The target was a STAS domain-containing protein, and the binder was a nanobody directed at a site formed mainly by helix and strand residues. All structures and outcomes here are a model's predictions, plausible but never measured.

Target sequence: MEIPTIRMRLLAEAPSRLWMAAGGTLGVTTQRQLRQWLHDHAEDGYRKFFLDLRELRCADGALAGELCALFPRIADARFHLIGAPDRIRDCVIGDERFTLHTAPDTAWWQWAHGS

Starting nanobody: QVQLVESGGGSVQAGGSLRLSCVASGDTFSISAMGWFRQAPGKEREGVAALYKRDGSTYYADSVKGRFTVSLDNAKNTVYLQMNSLKPEDTALYYCAALVFIDYDGGPLAPKTYWGQGTQVTVSA

Here is the predicted structure of the unmutated complex.
Amino acid sequence: MEIPTIRMRLLAEAPSRLWMAAGGTLGVTTQRQLRQWLHDHAEDGYRKFFLDLRELRCADGALAGELCALFPRIADARFHLIGAPDRIRDCVIGDERFTLHTAPDTAWWQWAHGS
Amino acid sequence: QVQLVESGGGSVQAGGSLRLSCVASGDTFSISAMGWFRQAPGKEREGVAALYKRDGSTYYADSVKGRFTVSLDNAKNTVYLQMNSLKPEDTALYYCAALVFIDYDGGPLAPKTYWGQGTQVTVSA
């Protein structure tokens, strides 16, 4: 039996925006690690989050309420999710702070402005 | 490394047309996308149009759809922006941009954007 692990890599940053990749499995502990990472960066002033989630999975034990609480609830924050798992996509449907991408090149257009 | 040089900017009256060109040089084989961005005085830079080499698809800002066309000549490493039915709100410094993804050890790829110096477009009422 393997304990879920998560990998988080900050790949690029610019004033108030960041691009990170997350891979591995979201279970109880790793959901909290990702949530904390996102909240810490929001507290540091980041407001545009480009998240490459193509290598991320949700474990069977992942709780829906915790998955929907991953993202800082800040009105002017914007989240660009690349390849998000279905359970995360389900949490953000209809929330205008989120934009869903299937590939990273389509997210580039929003990333590139201002820099 | 990639270098980008824009040309074709200028002054026109509303309703006019301009064609911008951007020539890429250097490691152009690594370019994944090219596009056009603009910055009006006192405003943040915004995306105008992009072309993705993976599938040739294009993307446009809502404010320019139907008026602007982005295209690529691979043989010349040149991206174009055809701007028709120009409006005073199109006045801006237009930048060419190119996307390269950097591979750091077979892990996730990092985006890097190369920018040109910009070409001015001015549209009079």
């Amino acid at each position: 039996m393997e304990i879920p692990t998560i990998r988080m890599r900050l790949l690029a940053e610019a004033p108030s925006r960041l691009w990170m990749a997350a891979g591995g499995t979201l279970g109880v502990t790793t959901q909290r690690q990702l949530r904390q990472w996102l909240h810490d960066h929001a507290e540091d002033g980041y407001r545009k989050f480009f998240l490459d989630l193509r290598e991320l999975r949700c474990a069977d034990g992942a709780l829906a309420g915790e998955l929907c609480a991953l993202f800082p609830r800040i009105a002017d924050a914007r989240f660009h999710l690349i390849g998000a798992p279905d359970r995360i996509r389900d949490c953000v449907i209809g929330d205008e702070r989120f934009t869903l991408h299937t590939a990273p090149d389509t997210a580039w257009w929003q990333w590139a402005h201002g820099s | 490394q990639v270098q980008l040089v824009e040309s074709g900017g200028g002054s026109v009256q509303a309703g006019g047309s301009l064609r911008l060109s951007c020539v890429a040089s250097g490691d152009t084989f690594s370019i994944s996308a090219m596009g056009w961005f603009r910055q009006a005085p006192g405003k943040e830079r915004e995306g105008v149009a992009a072309l993705y080499k993976r599938d040739g698809s294009t993307y446009y800002a809502d404010s320019v759809k139907g008026r602007f066309t982005v295209s690529l000549d691979n043989a010349k490493n040149t991206v174009y922006l055809q701007m028709n039915s120009l409006k005073p709100e199109d006045t801006a410094l237009y930048y060419c941009a190119a996307l390269v993804f950097i591979d750091y050890d077979g892990g996730p790829l990092a985006p890097k954007t190369y920018w040109g110096q910009g070409t001015q477009v001015t549209v009079s009422a």

Numbering runs sequentially along each chain, without an antibody scheme. The target's helical patch included P104, D105, T106, W108, W109 and A112, and its strands presented R9, L11, A12, W19 and A21. Every substitution was in the nanobody, and the baseline means the best design so far.

## Mutant 1

G107->L changed a CDR3 glycine that grazed target R9. Predicted affinity fell. Leucine still only brushed R9, while binder F101 lost contact with target D105, suggesting a disturbed loop.

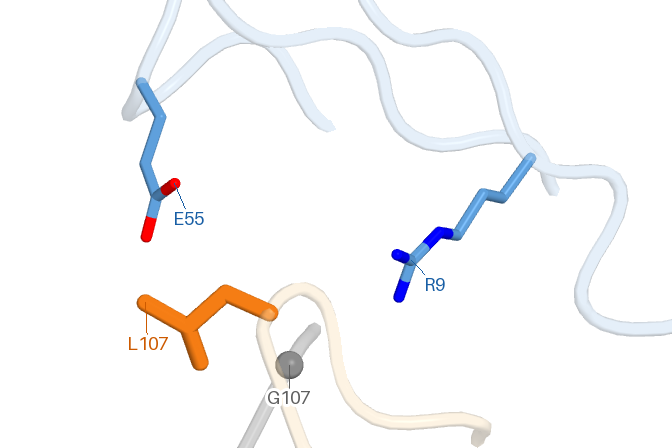
G107->L near target R9 and E55, with the old side chain gray, the new one orange and target residues blue. These views use one predicted model apiece and draw its polar contacts as dashes; the discussion ignores those that don't recur across predictions.

## Mutant 2

R54->E replaced the CDR2 arginine salt-bridged to target D105, and F101->D replaced a CDR3 ring lying against target P104 and D105. Predicted affinity dropped sharply, and no reliable complex emerged. Both substitutions put negative charge near an aspartate, so repulsion was a likely cause.

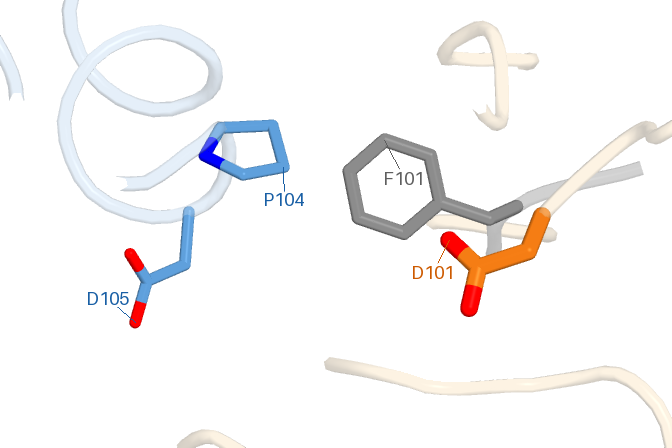
F101->D beside target P104 and D105.

## Mutant 3

A50->V enlarged a CDR2 residue resting on target W109. Predicted affinity rose, and this mutant became the baseline. Valine reached both target W108 and W109. The added nonpolar packing apparently outweighed the loss of binder Y52's hydrogen bond to the target D105 backbone.

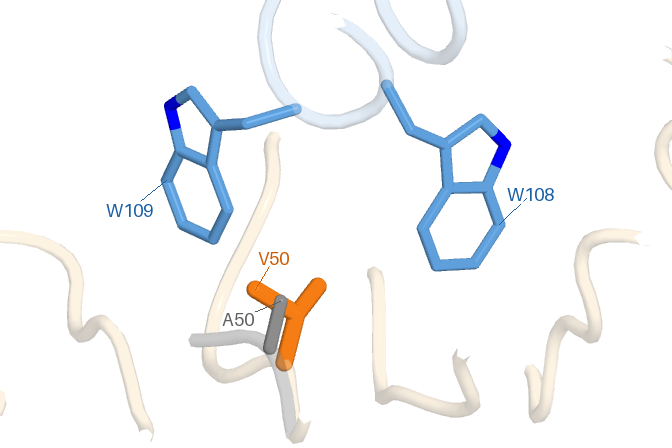
A50->V with target W108 and W109.

## Mutant 4

G35->N altered a CDR1 residue skimming target W108, Y52->S removed a CDR2 ring from target D105 and T106, and L109->D changed a CDR3 residue at the edge of target L11. The fall in predicted affinity was large, with no dependable binding mode. Lost ring packing or polar groups beside nonpolar surfaces could have been responsible.

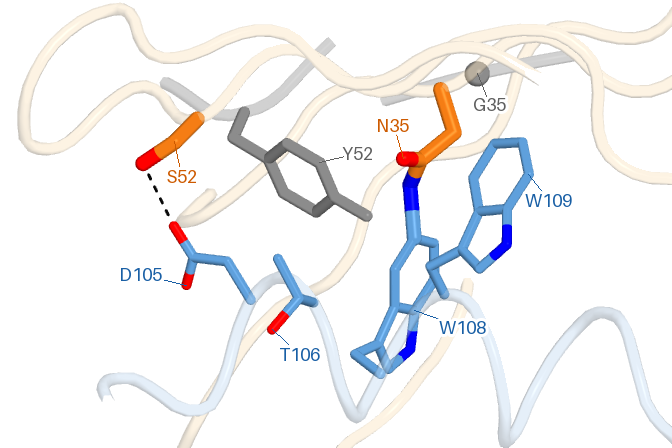
Y52->S and G35->N near target D105, T106, W108 and W109.

## Mutant 5

Y59->F changed a CDR2 contact with target W109. In CDR3, A98->G trimmed a residue grazing target W108, and P111->K replaced a proline seated on target A12 and W19. Predicted affinity fell steeply, leaving the placement uncertain. A flexible, charged lysine probably suited that nonpolar patch poorly, though its effect was not isolated.

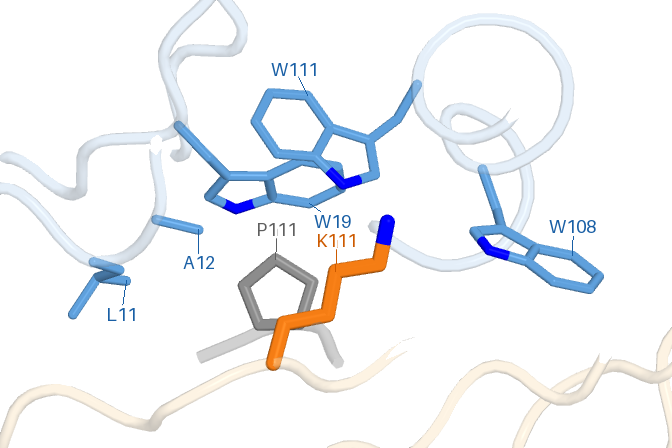
P111->K laid onto the earlier design's pose, near target A12 and W19.

## Mutant 6

A110->V enlarged the CDR3 alanine against target L11. This alone lowered predicted affinity greatly, and the model could not place the binder confidently. There may have been too little room for a branched side chain.

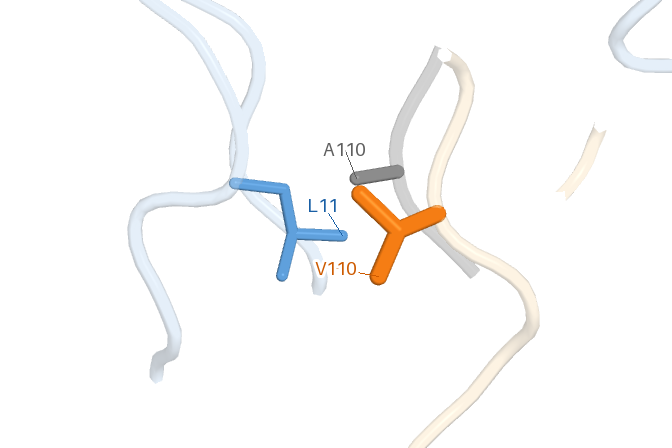
A110->V beside target L11.

## Mutant 7

Y59->F, at target W109, came with two CDR3 substitutions: A97->P at target W108, and L99->F at target D105 and W108. Predicted affinity ended far below the baseline, without a trustworthy pose. Proline could have distorted the loop's base, or phenylalanine could have crowded W108.

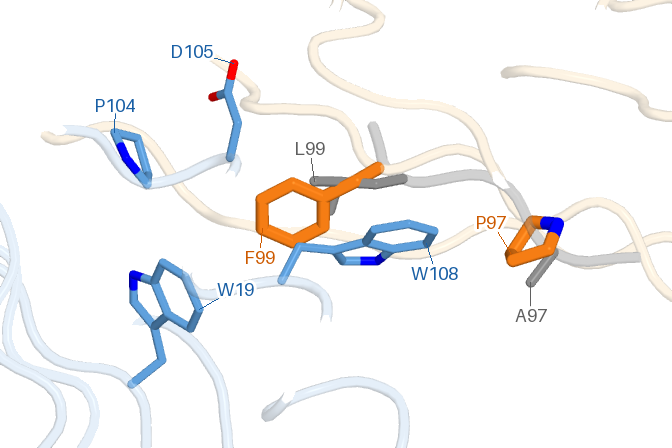
L99->F and A97->P near target D105 and W108.

## Mutant 8

A98->Y, L99->V and F101->Y all lay in CDR3. The old residues had, respectively, brushed target W108, contacted target D105 and W108, and covered target P104 and D105. A large drop in predicted affinity followed. With no convincing complex, crowding by the tyrosines remained only a guess.

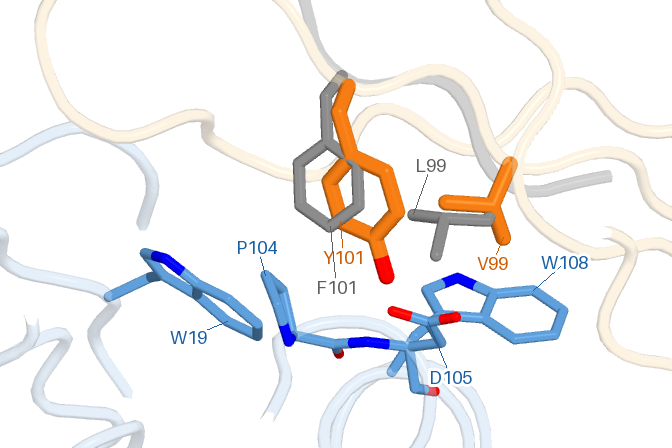
F101->Y and L99->V near target P104, D105 and W108.

## Mutant 9

A33->V enlarged a CDR1 contact with target W108, and Y59->I replaced the ring on target W109. Predicted affinity declined. Both new residues kept those partners, and binder Y52 regained its hydrogen bond to target D105, but binder A61 left W109. The branched side chains may have fitted the tryptophans less snugly.

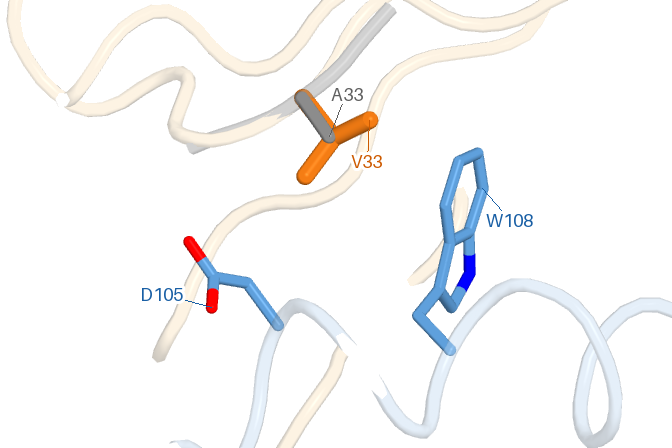
A33->V with target D105 and W108.

## Mutant 10

G107->L was tried on the V50 baseline, where the glycine had no lasting target contact. Predicted affinity plunged, and no reliable pose was found. As in mutant 1, the loop as it then stood seemed unable to accommodate leucine.

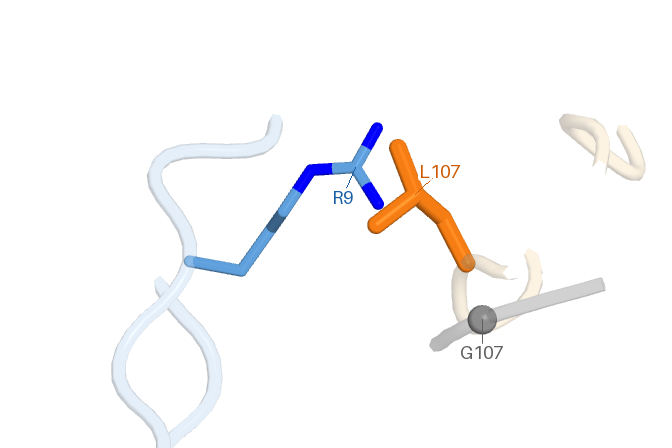
G107->L laid onto the earlier design's pose, near target R9.

## Mutant 11

Y52->F removed the hydroxyl from the ring on target D105 and T106, while L99->A shortened a contact with target D105 and W108. Predicted affinity rose, and both were carried forward.

F52 kept its partners and added target W109, while A99 retained only W108. Binder F101 gained target W19 and W108, and framework F37 shifted from W108 to W109, although binder V50 lost W108 and A61 lost W109. The smaller residue 99 may have let F101 settle deeper, but neither substitution was tested alone.

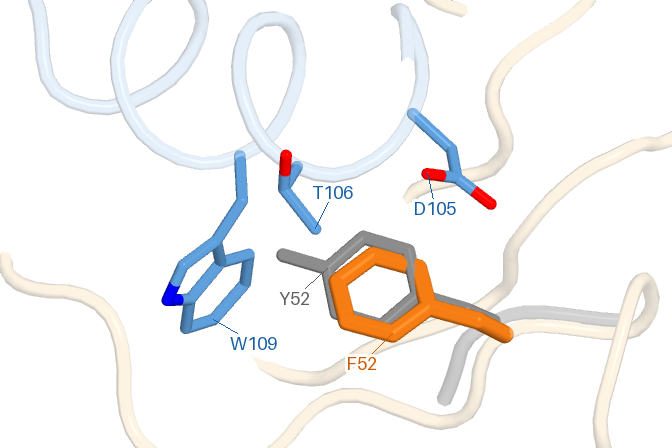
Y52->F with target D105, T106 and W109.

## Mutant 12

A33->W added bulk at target W108, F52->P removed the ring on target D105, T106 and W109, and Y104->D changed a CDR3 residue grazing target R9. Predicted affinity fell heavily, and the complex became uncertain. Crowding at 33 or lost packing at 52 offered plausible explanations.

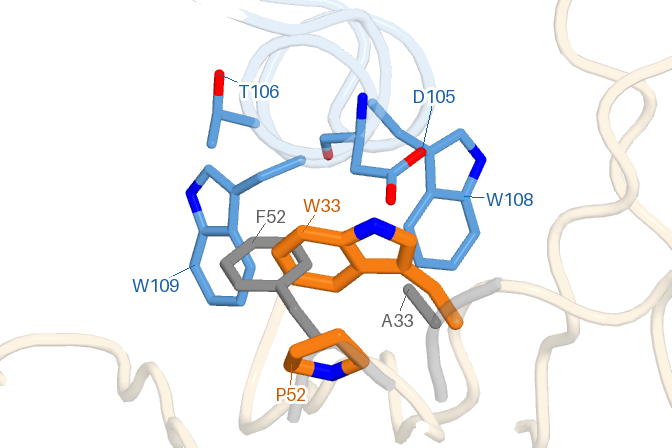
A33->W and F52->P near target D105, T106, W108 and W109.

## Mutant 13

Y104->D, G107->L and P108->G changed CDR3 together. The tyrosine had grazed target R9, the glycine had no persistent partner, and the proline had rested on target L11 and A21. Predicted affinity increased, making this the new baseline.

D104 formed a salt bridge with R9 and contacted L11, L107 lay against R9, and G108 only skimmed the proline's former partners. Glycine's flexibility may have let the loop present both an acid and a leucine to the arginine. That would fit leucine's poor showing on its own, although the gain could only be credited to the set.

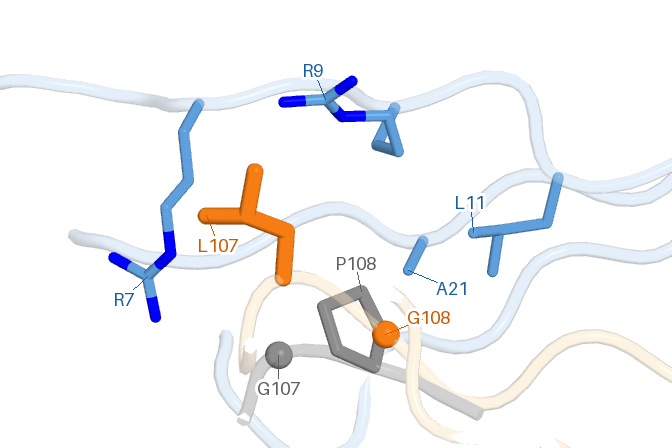
G107->L and P108->G near target R7, R9, L11 and A21.

## Mutant 14

A99->S added a hydroxyl at target W108, and L107->I reshaped the contact with target R9. Predicted affinity went down. S99 stayed on W108, while I107 spread across target R7, R9, A21 and A22 and made a backbone hydrogen bond to R9. Binder R45 gained a backbone hydrogen bond to target G114, and binder R54 lost target A103. These mostly richer contacts did not explain the fall, though burying serine's hydroxyl may have been costly.

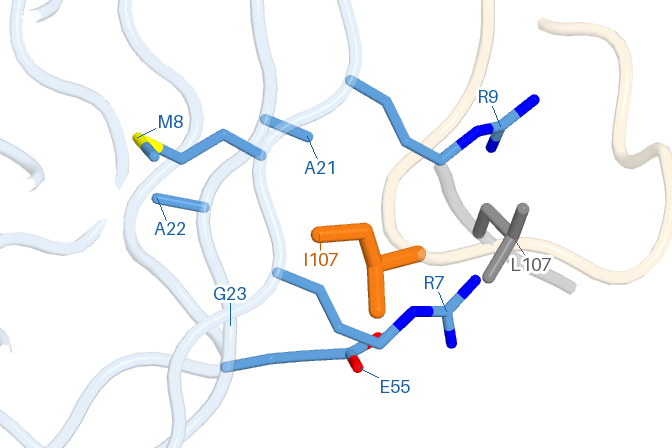
L107->I among target R7, R9, A21 and A22.

## Mutant 15

S32->A changed a CDR1 residue with no regular partner, and A99->N replaced the alanine on target W108. Predicted affinity fell a long way. A32 brushed target D105, N99 hydrogen-bonded to W108, and a few contacts formed elsewhere. However, binder A97, F52 and R54 lost target W108, W109 and A103, respectively. A larger polar residue at 99 may have unsettled the packing.

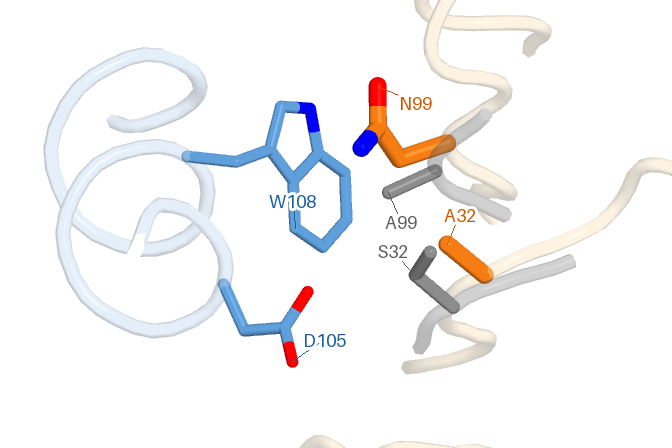
A99->N and S32->A near target D105 and W108.

## Mutant 16

F101->W enlarged the ring nestled among target W19, P104, D105 and W108. The result was a steep fall in predicted affinity. Tryptophan hydrogen-bonded to D105 and kept the other partners, but binder F52 lost target W109 and binder R54 lost target A103. The bigger ring probably nudged CDR2 out of position.

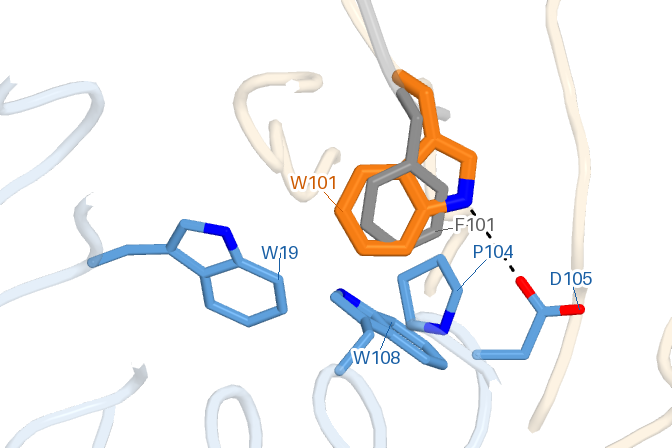
F101->W among target W19, P104, D105 and W108.

## Mutant 17

F101->Y altered that same ring, A110->G removed the methyl on target L11, and P111->L replaced the proline on target A12 and W19. Predicted affinity sank far below the baseline, with no credible pose. Losing both a snug methyl and a rigid proline could have loosened CDR3, but the causes were not separable.

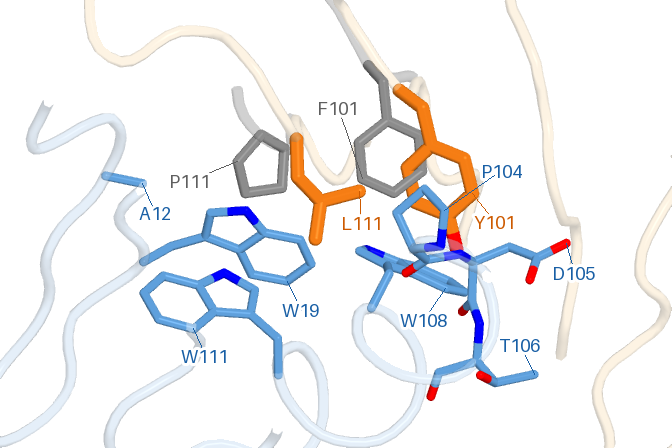
F101->Y and P111->L laid onto the earlier design's pose, near target A12, W19, P104 and W108.

## The final design

Mutant 13 was the best overall, carrying A50->V, Y52->F, L99->A, Y104->D, G107->L and P108->G. Its predicted affinity was far above the starting design's, and its interface was modelled with confidence.

Final nanobody: QVQLVESGGGSVQAGGSLRLSCVASGDTFSISAMGWFRQAPGKEREGVAVLFKRDGSTYYADSVKGRFTVSLDNAKNTVYLQMNSLKPEDTALYYCAAAVFIDDDGLGLAPKTYWGQGTQVTVSA

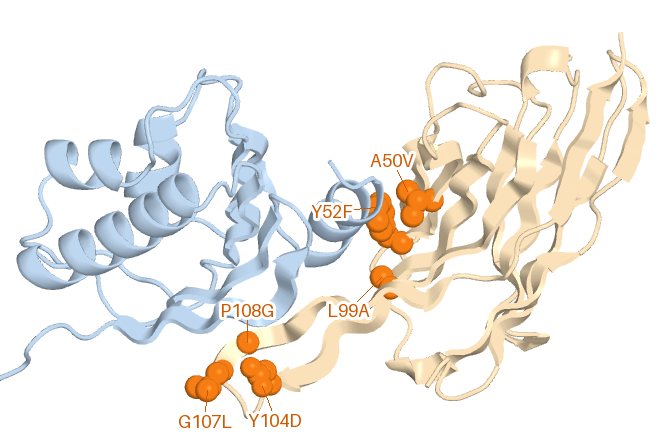
The final complex, with the target pale blue, the binder pale orange and side chains that differ from the start as orange spheres.

## What the predictions favored

The predictions favored close nonpolar packing around the target's tryptophans. Target W108 was met by small binder residues A33, A97 and A99, with a hydrogen bond from binder T113. Target W109 took binder V50, F52 and framework F37. Phenylalanine at binder 101 spanned target W19 and the helix, while compact binder A110 and P111 covered target L11, A12 and W19.

Opposite charges completed the interface: binder R54 paired with target D105, and binder D104 with target R9. Leucine at binder 107 was favored only alongside D104 and G108.

The clearest things to avoid were extra bulk at binder 101 and 110. Mutants with acids facing target D105, polar residues at binder 99 or replacements for binder P111 also fared poorly, although each carried more than one substitution. Extra hydrogen bonds did not raise predicted affinity when the surrounding packing suffered.